The binder covers a patch of strands and loops, plus part of a helix, on a thioesterase domain-containing protein from Alphaproteobacteria. Charged side chains share this surface with small polar ones and a tyrosine.

The target: MNSFNKSDIMALLKSVFAPWVQDLKLQVTEINNKDVQFYLPENDNLVRSGGDGPPVICGQAIASAADTCCVLALTAINKKFRNCTTVDMTNHFMRPLSNTGIEINVEILSNGRKMAVLRANFKNKSGKLAATAICSFAYLDT

The starting antibody Fv, numbered sequentially along each chain: VH: EVQLVESGGGLVQPGGSLRLSCAASGFDVDVKGISWVRQAPGKGLEWVASIQLLLDKIDYADSVKGRFTISADTSKNTAYLQMNSLRAEDTAVYYCARSEPVSGILDLWGQGTLVTVSS VL: DIQMTQSPSSLSASVGDRVTITCRASQDIDDYLAWYQQKPGKAPKLLIYSADSLQSGVPSRFSGSGSGTDFTLTISSLQPEDFATYYCQQLYSDVFTFGQGTKVEIK

Backbone model:
Amino acid sequence: MNSFNKSDIMALLKSVFAPWVQDLKLQVTEINNKDVQFYLPENDNLVRSGGDGPPVICGQAIASAADTCCVLALTAINKKFRNCTTVDMTNHFMRPLSNTGIEINVEILSNGRKMAVLRANFKNKSGKLAATAICSFAYLDT
Amino acid sequence: EVQLVESGGGLVQPGGSLRLSCAASGFDVDVKGISWVRQAPGKGLEWVASIQLLLDKIDYADSVKGRFTISADTSKNTAYLQMNSLRAEDTAVYYCARSEPVSGILDLWGQGTLVTVSS
Amino acid sequence: DIQMTQSPSSLSASVGDRVTITCRASQDIDDYLAWYQQKPGKAPKLLIYSADSLQSGVPSRFSGSGSGTDFTLTISSLQPEDFATYYCQQLYSDVFTFGQGTKVEIK
């Protein structure tokens, strides 16, 4: 059984995902048995400045990062890419996320023969949970 | 197991140099940061330096800037604190601690190594 | 640099007492504050991060509150193992600073 390392995951990001998703510059930082850690670097292009509020990372970037990180996490846990499609995603934005770099933890909640369910958790700069997403996927190779 | 082990402390004369090591196990120093925090005898905690390779970021306290250099060797999973031009006021127990890459929170500490600077 | 001032410098208390320690920042640091416990001869241990979030494995009698400049660590019912020195630390700026510490002693 081959090890499937961080560079294999990064190669998949470049080969499978749309160019604007690649521009997020997501990095995989740690692969564990039931979760995978990612880092979303600072990126001024993701910042939304609305009204009188402070600038924050836009919700579309968070949702895109969640979807992308979940697919990458499945690939890491499976130690191979399995073609899959997003069935549903529910995002909860609980606290603002500043443009400071964002740590993302993806937990594998269920990984069955046909379906997988994951949770992506986004920490703000102070270390508090600021956003979460529950994402489900259907494998297309069965 | 997740741990940090400091080494390299000892007795040194004023103006001398010393290199401390912080060996990490159970996590990678290229994705988690290392900070050095010192505590002079009977005194409080003083942050000294931090390295965050993931962010390409190194920071120093004003009291040590220009004299101390923090570095890391990812092949050995070890951080270092090179201390030059040592002064009596640098006498302390030196702790290394793991710091979260963005927040800097110190969630894992070594047991410390004593540095004594005296004639 | 951001200065962190703890109050009191020391206090005496009995087992079962409610203990409150405060930390004041010289400028607004949002909730970028951590609390550490240190027993004599031991390394510090993280208790609270993000001003009010309890670190895994820390007993629920510890709690933190505050944002901006004024922060509080509370021990709801002091236990024998809680006699220690407590430090706050700001994590807002790149120059991280600790408070001077608060020693909690047995009465």

Every structure and binding outcome here is computed, with no experimental measurement behind it. Each mutant is built on the incumbent, the best design so far.

Are heavy-chain L to Y at position 55 and E to D at 100 a predicted upgrade? No, a large downgrade. In the incumbent, heavy-chain L55 rests against target Y39, while E100 sits near the like-charged target E103. Aspartate keeps that charge and tyrosine adds bulk, but with no reliable pose, the cause stays open.

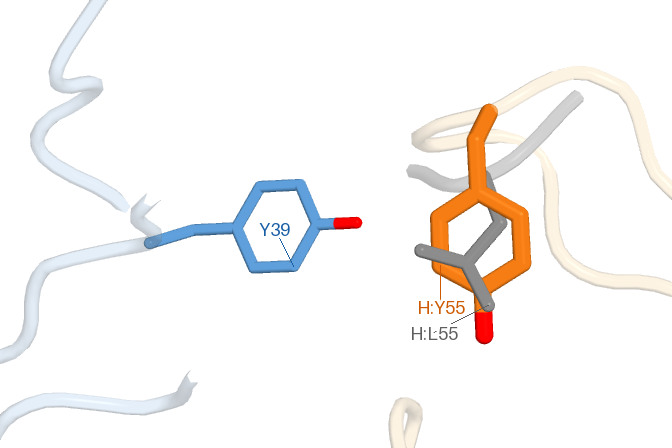
Heavy-chain L to Y at 55, overlaid on the earlier pose near target Y39, with old side chains gray, new ones orange and target residues blue. Dashes in these pictures mark polar contacts in a single prediction; the text counts only contacts that most of the models share.

Does heavy-chain V to T at position 31, with light-chain Y to H at 32 and S to D at 53, outperform the start in predicted binding? Yes, and it becomes the incumbent. Threonine keeps valine's contact with target T29 and adds a hydrogen bond to its backbone. Histidine preserves packing on target K125 and S126, and the aspartate forms a salt bridge with target K128 as light-chain D31 loses its own. Heavy-chain D30 also pairs with target K6. These polar matches may help jointly.

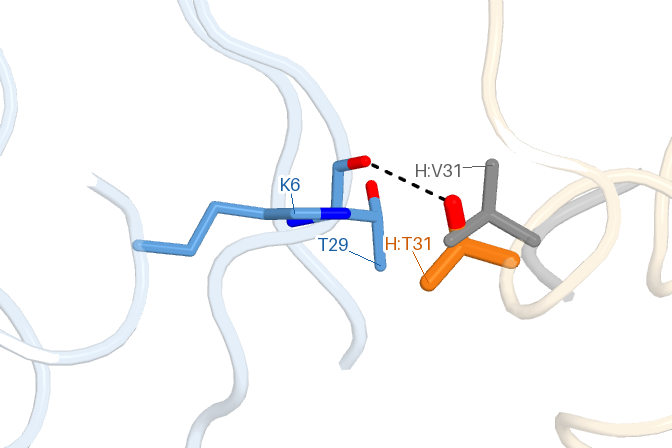
Heavy-chain V to T at 31, with target K6 and T29.

Do heavy-chain F to V at position 27 and light-chain S to G at 50 reduce predicted affinity? No, it seems steady, and the incumbent stays. Position 27 makes no lasting contact either way. Glycine loses the hydrogen bond to target S126 but keeps the backbone bond to target K128; new packing elsewhere may compensate.

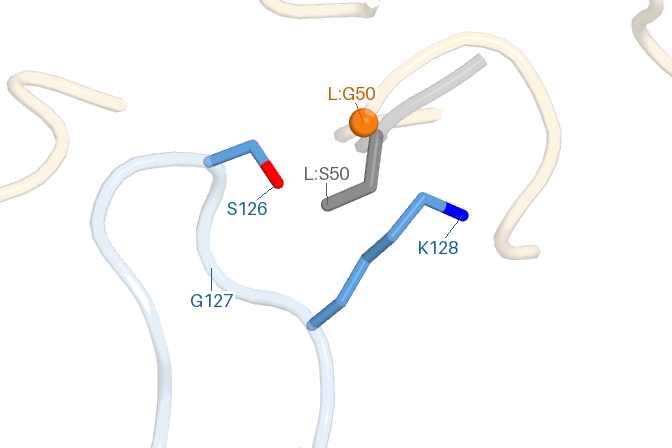
Light-chain S to G at 50, with target S126, G127 and K128.

Do heavy-chain D to N at position 30, T to S at 31, L to F at 55 and P to K at 101 compromise predicted binding? Yes, severely. These positions had engaged target K6, T29, Y39 and E103, respectively. Asparagine cannot keep the salt bridge, but without a dependable model, no single change takes the blame.

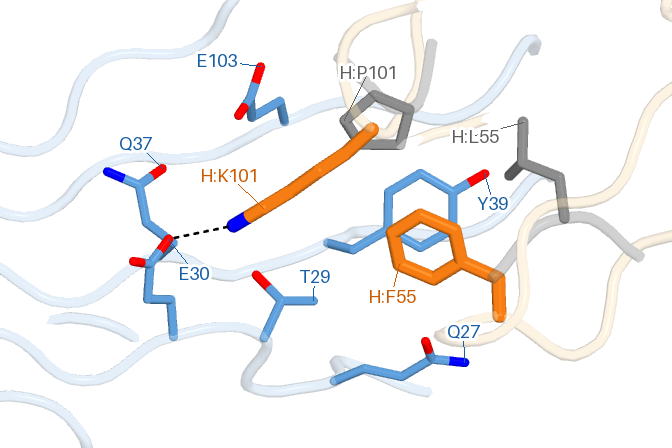
Heavy-chain P to K at 101 and L to F at 55, near target T29, Y39 and E103.

Are light-chain Y to T at position 49 and D to W at 53 predicted to improve matters? No, they are a step backward. Framework position 49 loses its faint touch on target G127. Tryptophan lies against target K128 where aspartate paired with it, suggesting that charge serves better here, although light-chain D31 regains its bridge.

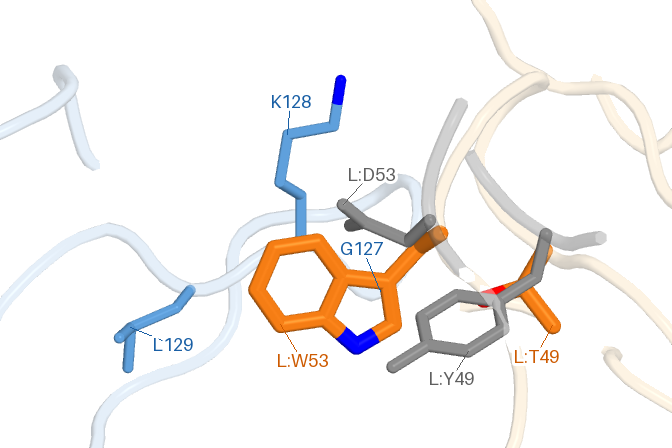
Light-chain D to W at 53 and Y to T at 49, with target G127 and K128.

Are heavy-chain L to S at position 55 and P to R at 101 an upgrade in the prediction? No, a steep downgrade. Arginine gains a salt bridge to target E103, but serine only grazes target Y39. Heavy-chain D30, K32 and V102 lose their bonds to target K6, Q37 and E103, so one attractive pair may come at its neighbours' expense.

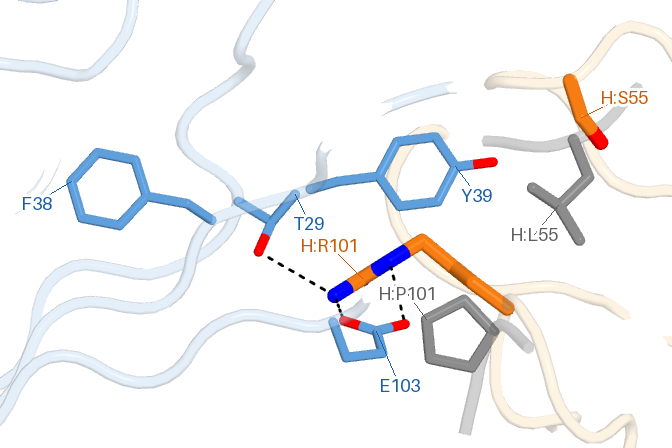
Heavy-chain P to R at 101 and L to S at 55, with target T29, Y39 and E103.

Do heavy-chain L to I at position 54 and I to L at 105, with light-chain H to Y at 32 and S to R at 50, outperform the incumbent? No, they are predicted to underperform badly, and no credible pose emerges. Arginine replaces a small hydrogen-bonding residue beside target K128, so crowding or repulsion is plausible.

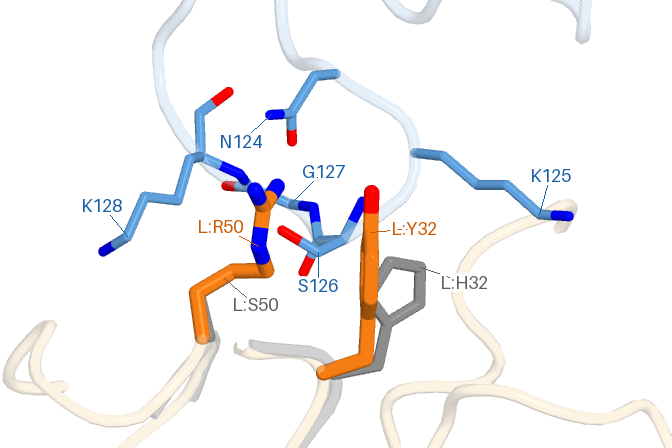
Light-chain H to Y at 32 and S to R at 50, overlaid on the earlier pose near target K125, S126 and K128.

Does predicted affinity fall with heavy-chain D to T at position 28, D to S at 30 and E to D at 100, plus light-chain D to F at 31? Yes, sharply. The pose is uncertain, but the aspartates that paired with target K6 are gone, and phenylalanine's ring cannot reproduce the hydrogen bond to target S126.

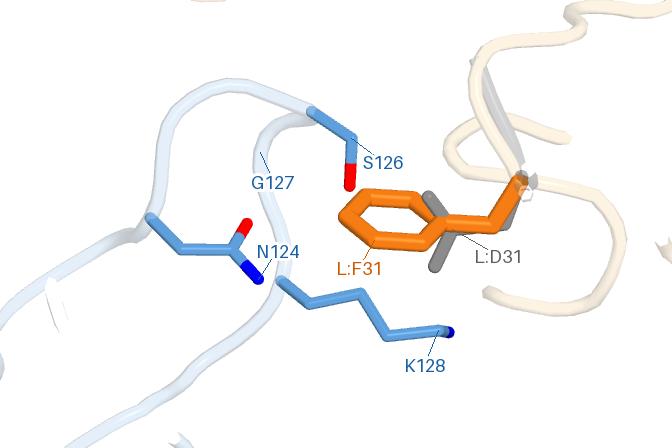
Light-chain D to F at 31, overlaid on the earlier pose near target S126 and K128.

Do heavy-chain E to S at position 100 and L to S at 106 compromise predicted binding? No, they improve it, and both are carried forward. Serine 100 hydrogen-bonds to target E103, where glutamate brought a like charge. That relief is the likely reason, since position 106 has no stable contact, though the changes are never separated.

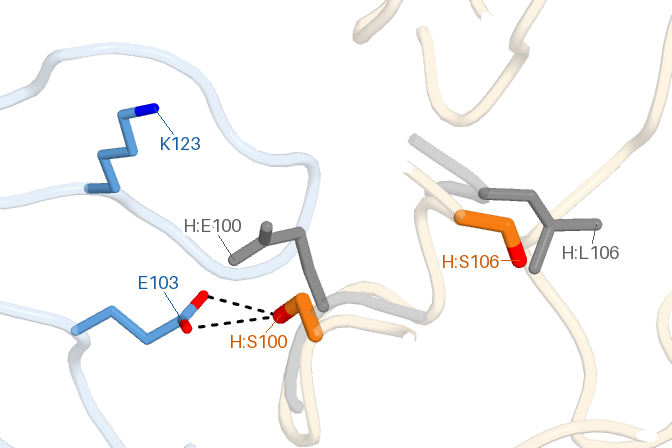
Heavy-chain E to S at 100 and L to S at 106, with target E103 and K123.

Is heavy-chain D to L at position 30, with light-chain S to D at 50 and D to Q at 53, a predicted improvement? No, a long step backward, with no trustworthy pose. The acids that paired with target K6 and K128 are removed, and a new one at 50 apparently cannot compensate.

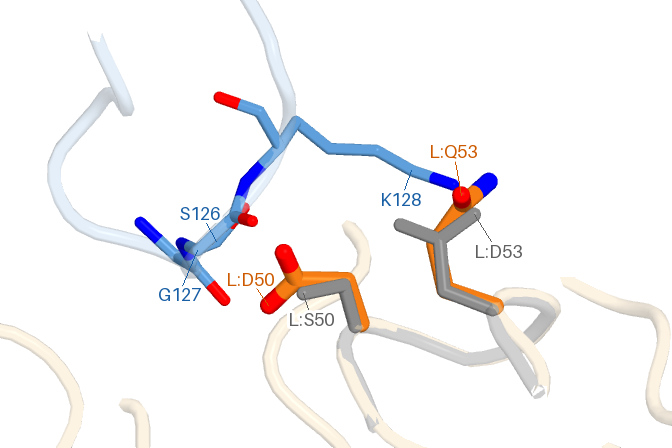
Light-chain S to D at 50 and D to Q at 53, overlaid on the earlier pose near target S126 and K128.

Are heavy-chain D to N at position 30 and S to Q at 103, with light-chain S to T at 50, a predicted upgrade? No, a major downgrade. A charge facing target K6 disappears, and the serines beside target S126 grow. Either could matter; the modelled placement is too unsure to say.

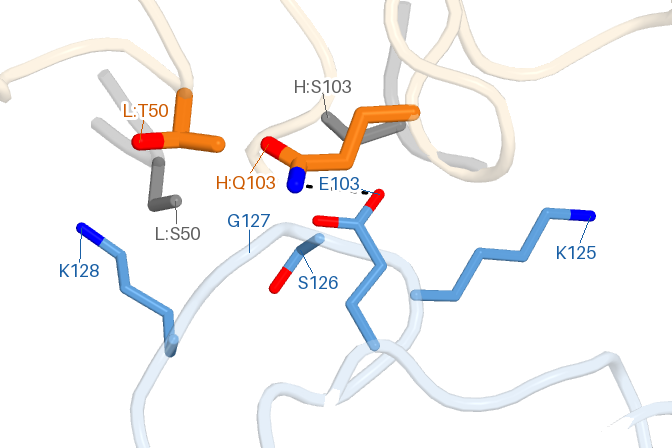
Heavy-chain S to Q at 103 and light-chain S to T at 50, near target S126 and K128.

Do heavy-chain D to Y at position 30 and K to S at 32, with light-chain Y to E at 49, outperform the incumbent? No, predicted binding falls far short and the pose is unresolved. Beyond removing a partner for target K6, this mutant discards the lysine that reached target E30 and Q37, a span probably beyond serine.

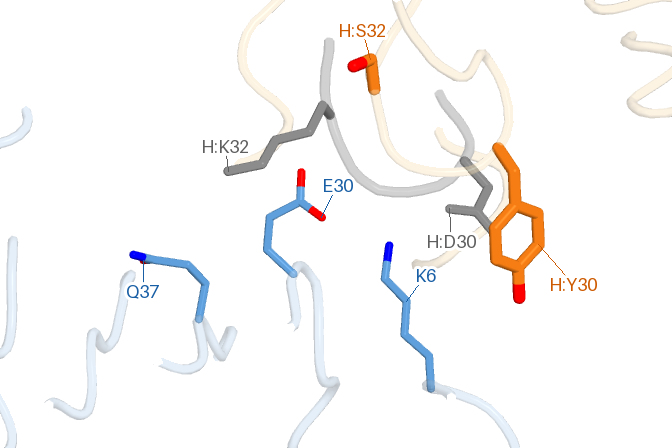
Heavy-chain K to S at 32 and D to Y at 30, with target K6, E30 and Q37.

Do heavy-chain L to G at position 54 and I to F at 105 reduce predicted affinity? Yes, greatly, leaving no convincing pose. Glycine has no side chain to cover target Y39, and phenylalanine may crowd target S126 and G127, which isoleucine only brushed.

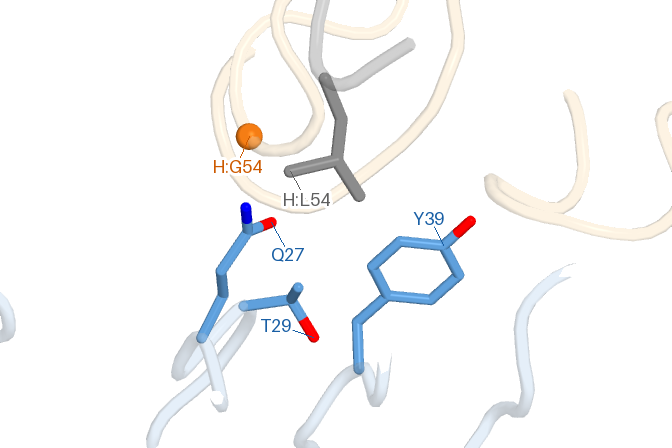
Heavy-chain L to G at 54, with target Q27, T29 and Y39.

Do heavy-chain Q to Y at position 52, L to I at 54 and L to R at 55, with light-chain F to H at 96, compromise predicted binding? No, they improve it, giving a new incumbent. Isoleucine keeps contact with target Y39 and adds target Q27, while arginine trades packing on Y39 for a salt bridge with target E42. These gains probably matter most, as positions 52 and 96 make no sustained contact.

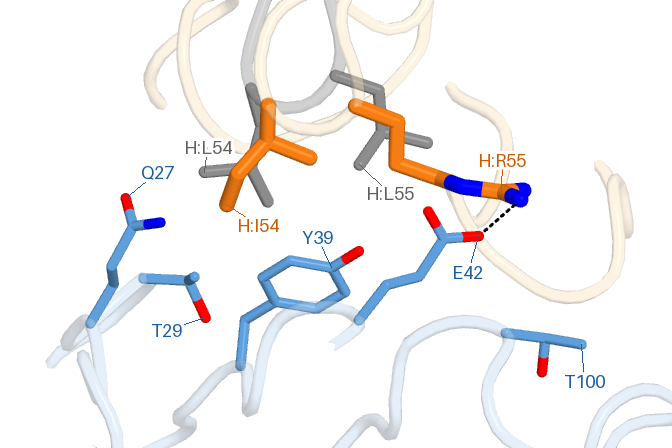
Heavy-chain L to I at 54 and L to R at 55, with target Q27, Y39 and E42.

Are heavy-chain T to R at position 31 and V to L at 102 a predicted improvement? No, a large step backward. Arginine exchanges the bond to target T29's backbone for one to target Q27. Leucine reaches target I102 and N124 but leaves Y39, and heavy-chain D30 loses target K6. Larger side chains may unsettle the fit.

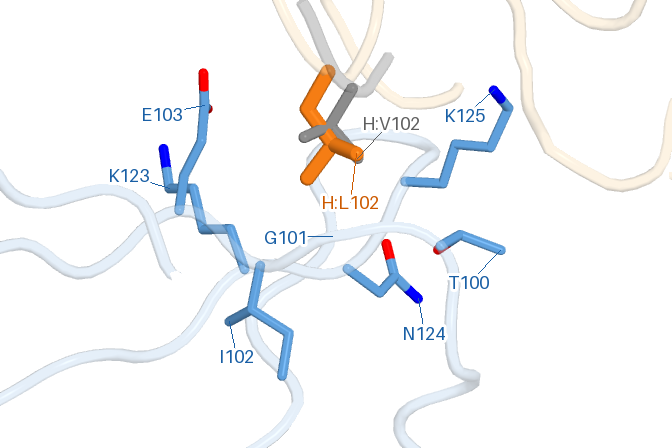
Heavy-chain V to L at 102, with target G101, I102, E103, N124 and K125.

The incumbent that carries heavy-chain R55 is therefore the best design, with a confidently modelled interface and far better predicted binding than the start: VH: EVQLVESGGGLVQPGGSLRLSCAASGFDVDTKGISWVRQAPGKGLEWVASIYLIRDKIDYADSVKGRFTISADTSKNTAYLQMNSLRAEDTAVYYCARSSPVSGISDLWGQGTLVTVSS VL: DIQMTQSPSSLSASVGDRVTITCRASQDIDDHLAWYQQKPGKAPKLLIYSADDLQSGVPSRFSGSGSGTDFTLTISSLQPEDFATYYCQQLYSDVHTFGQGTKVEIK

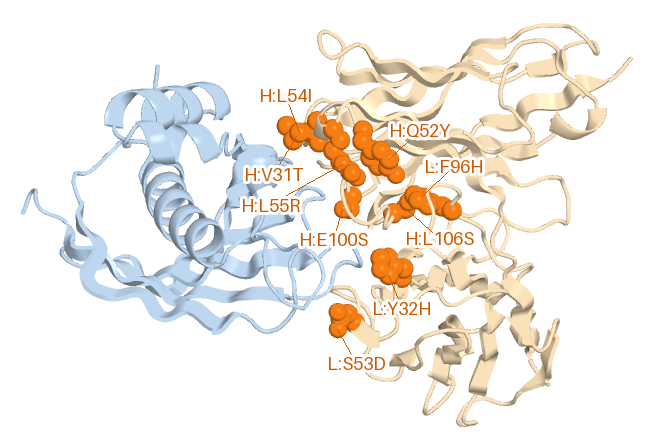
The final complex, with the target pale blue, the binder pale orange and changed side chains as orange spheres.

What does this target want? The predictions favor complementary charges: heavy-chain D28 and D30 for target K6, light-chain D52 and D53 for target K128, and heavy-chain K32 and R55 for target E30 and E42. They favor small hydroxyl side chains at heavy-chain 31 and 100, bonding to target T29 and E103, and branched hydrophobic ones at heavy-chain 54 and 102 against target Y39. Heavy-chain S103 and light-chain D31, H32 and S50 complete the contact around target S126.

Because the changes come in groups, the cautions are inferences. The predictions argue against stripping the acids that face target lysines, placing an acid beside target E103, leaving target Y39 uncovered, or enlarging the binder's small residues around target T29 and S126.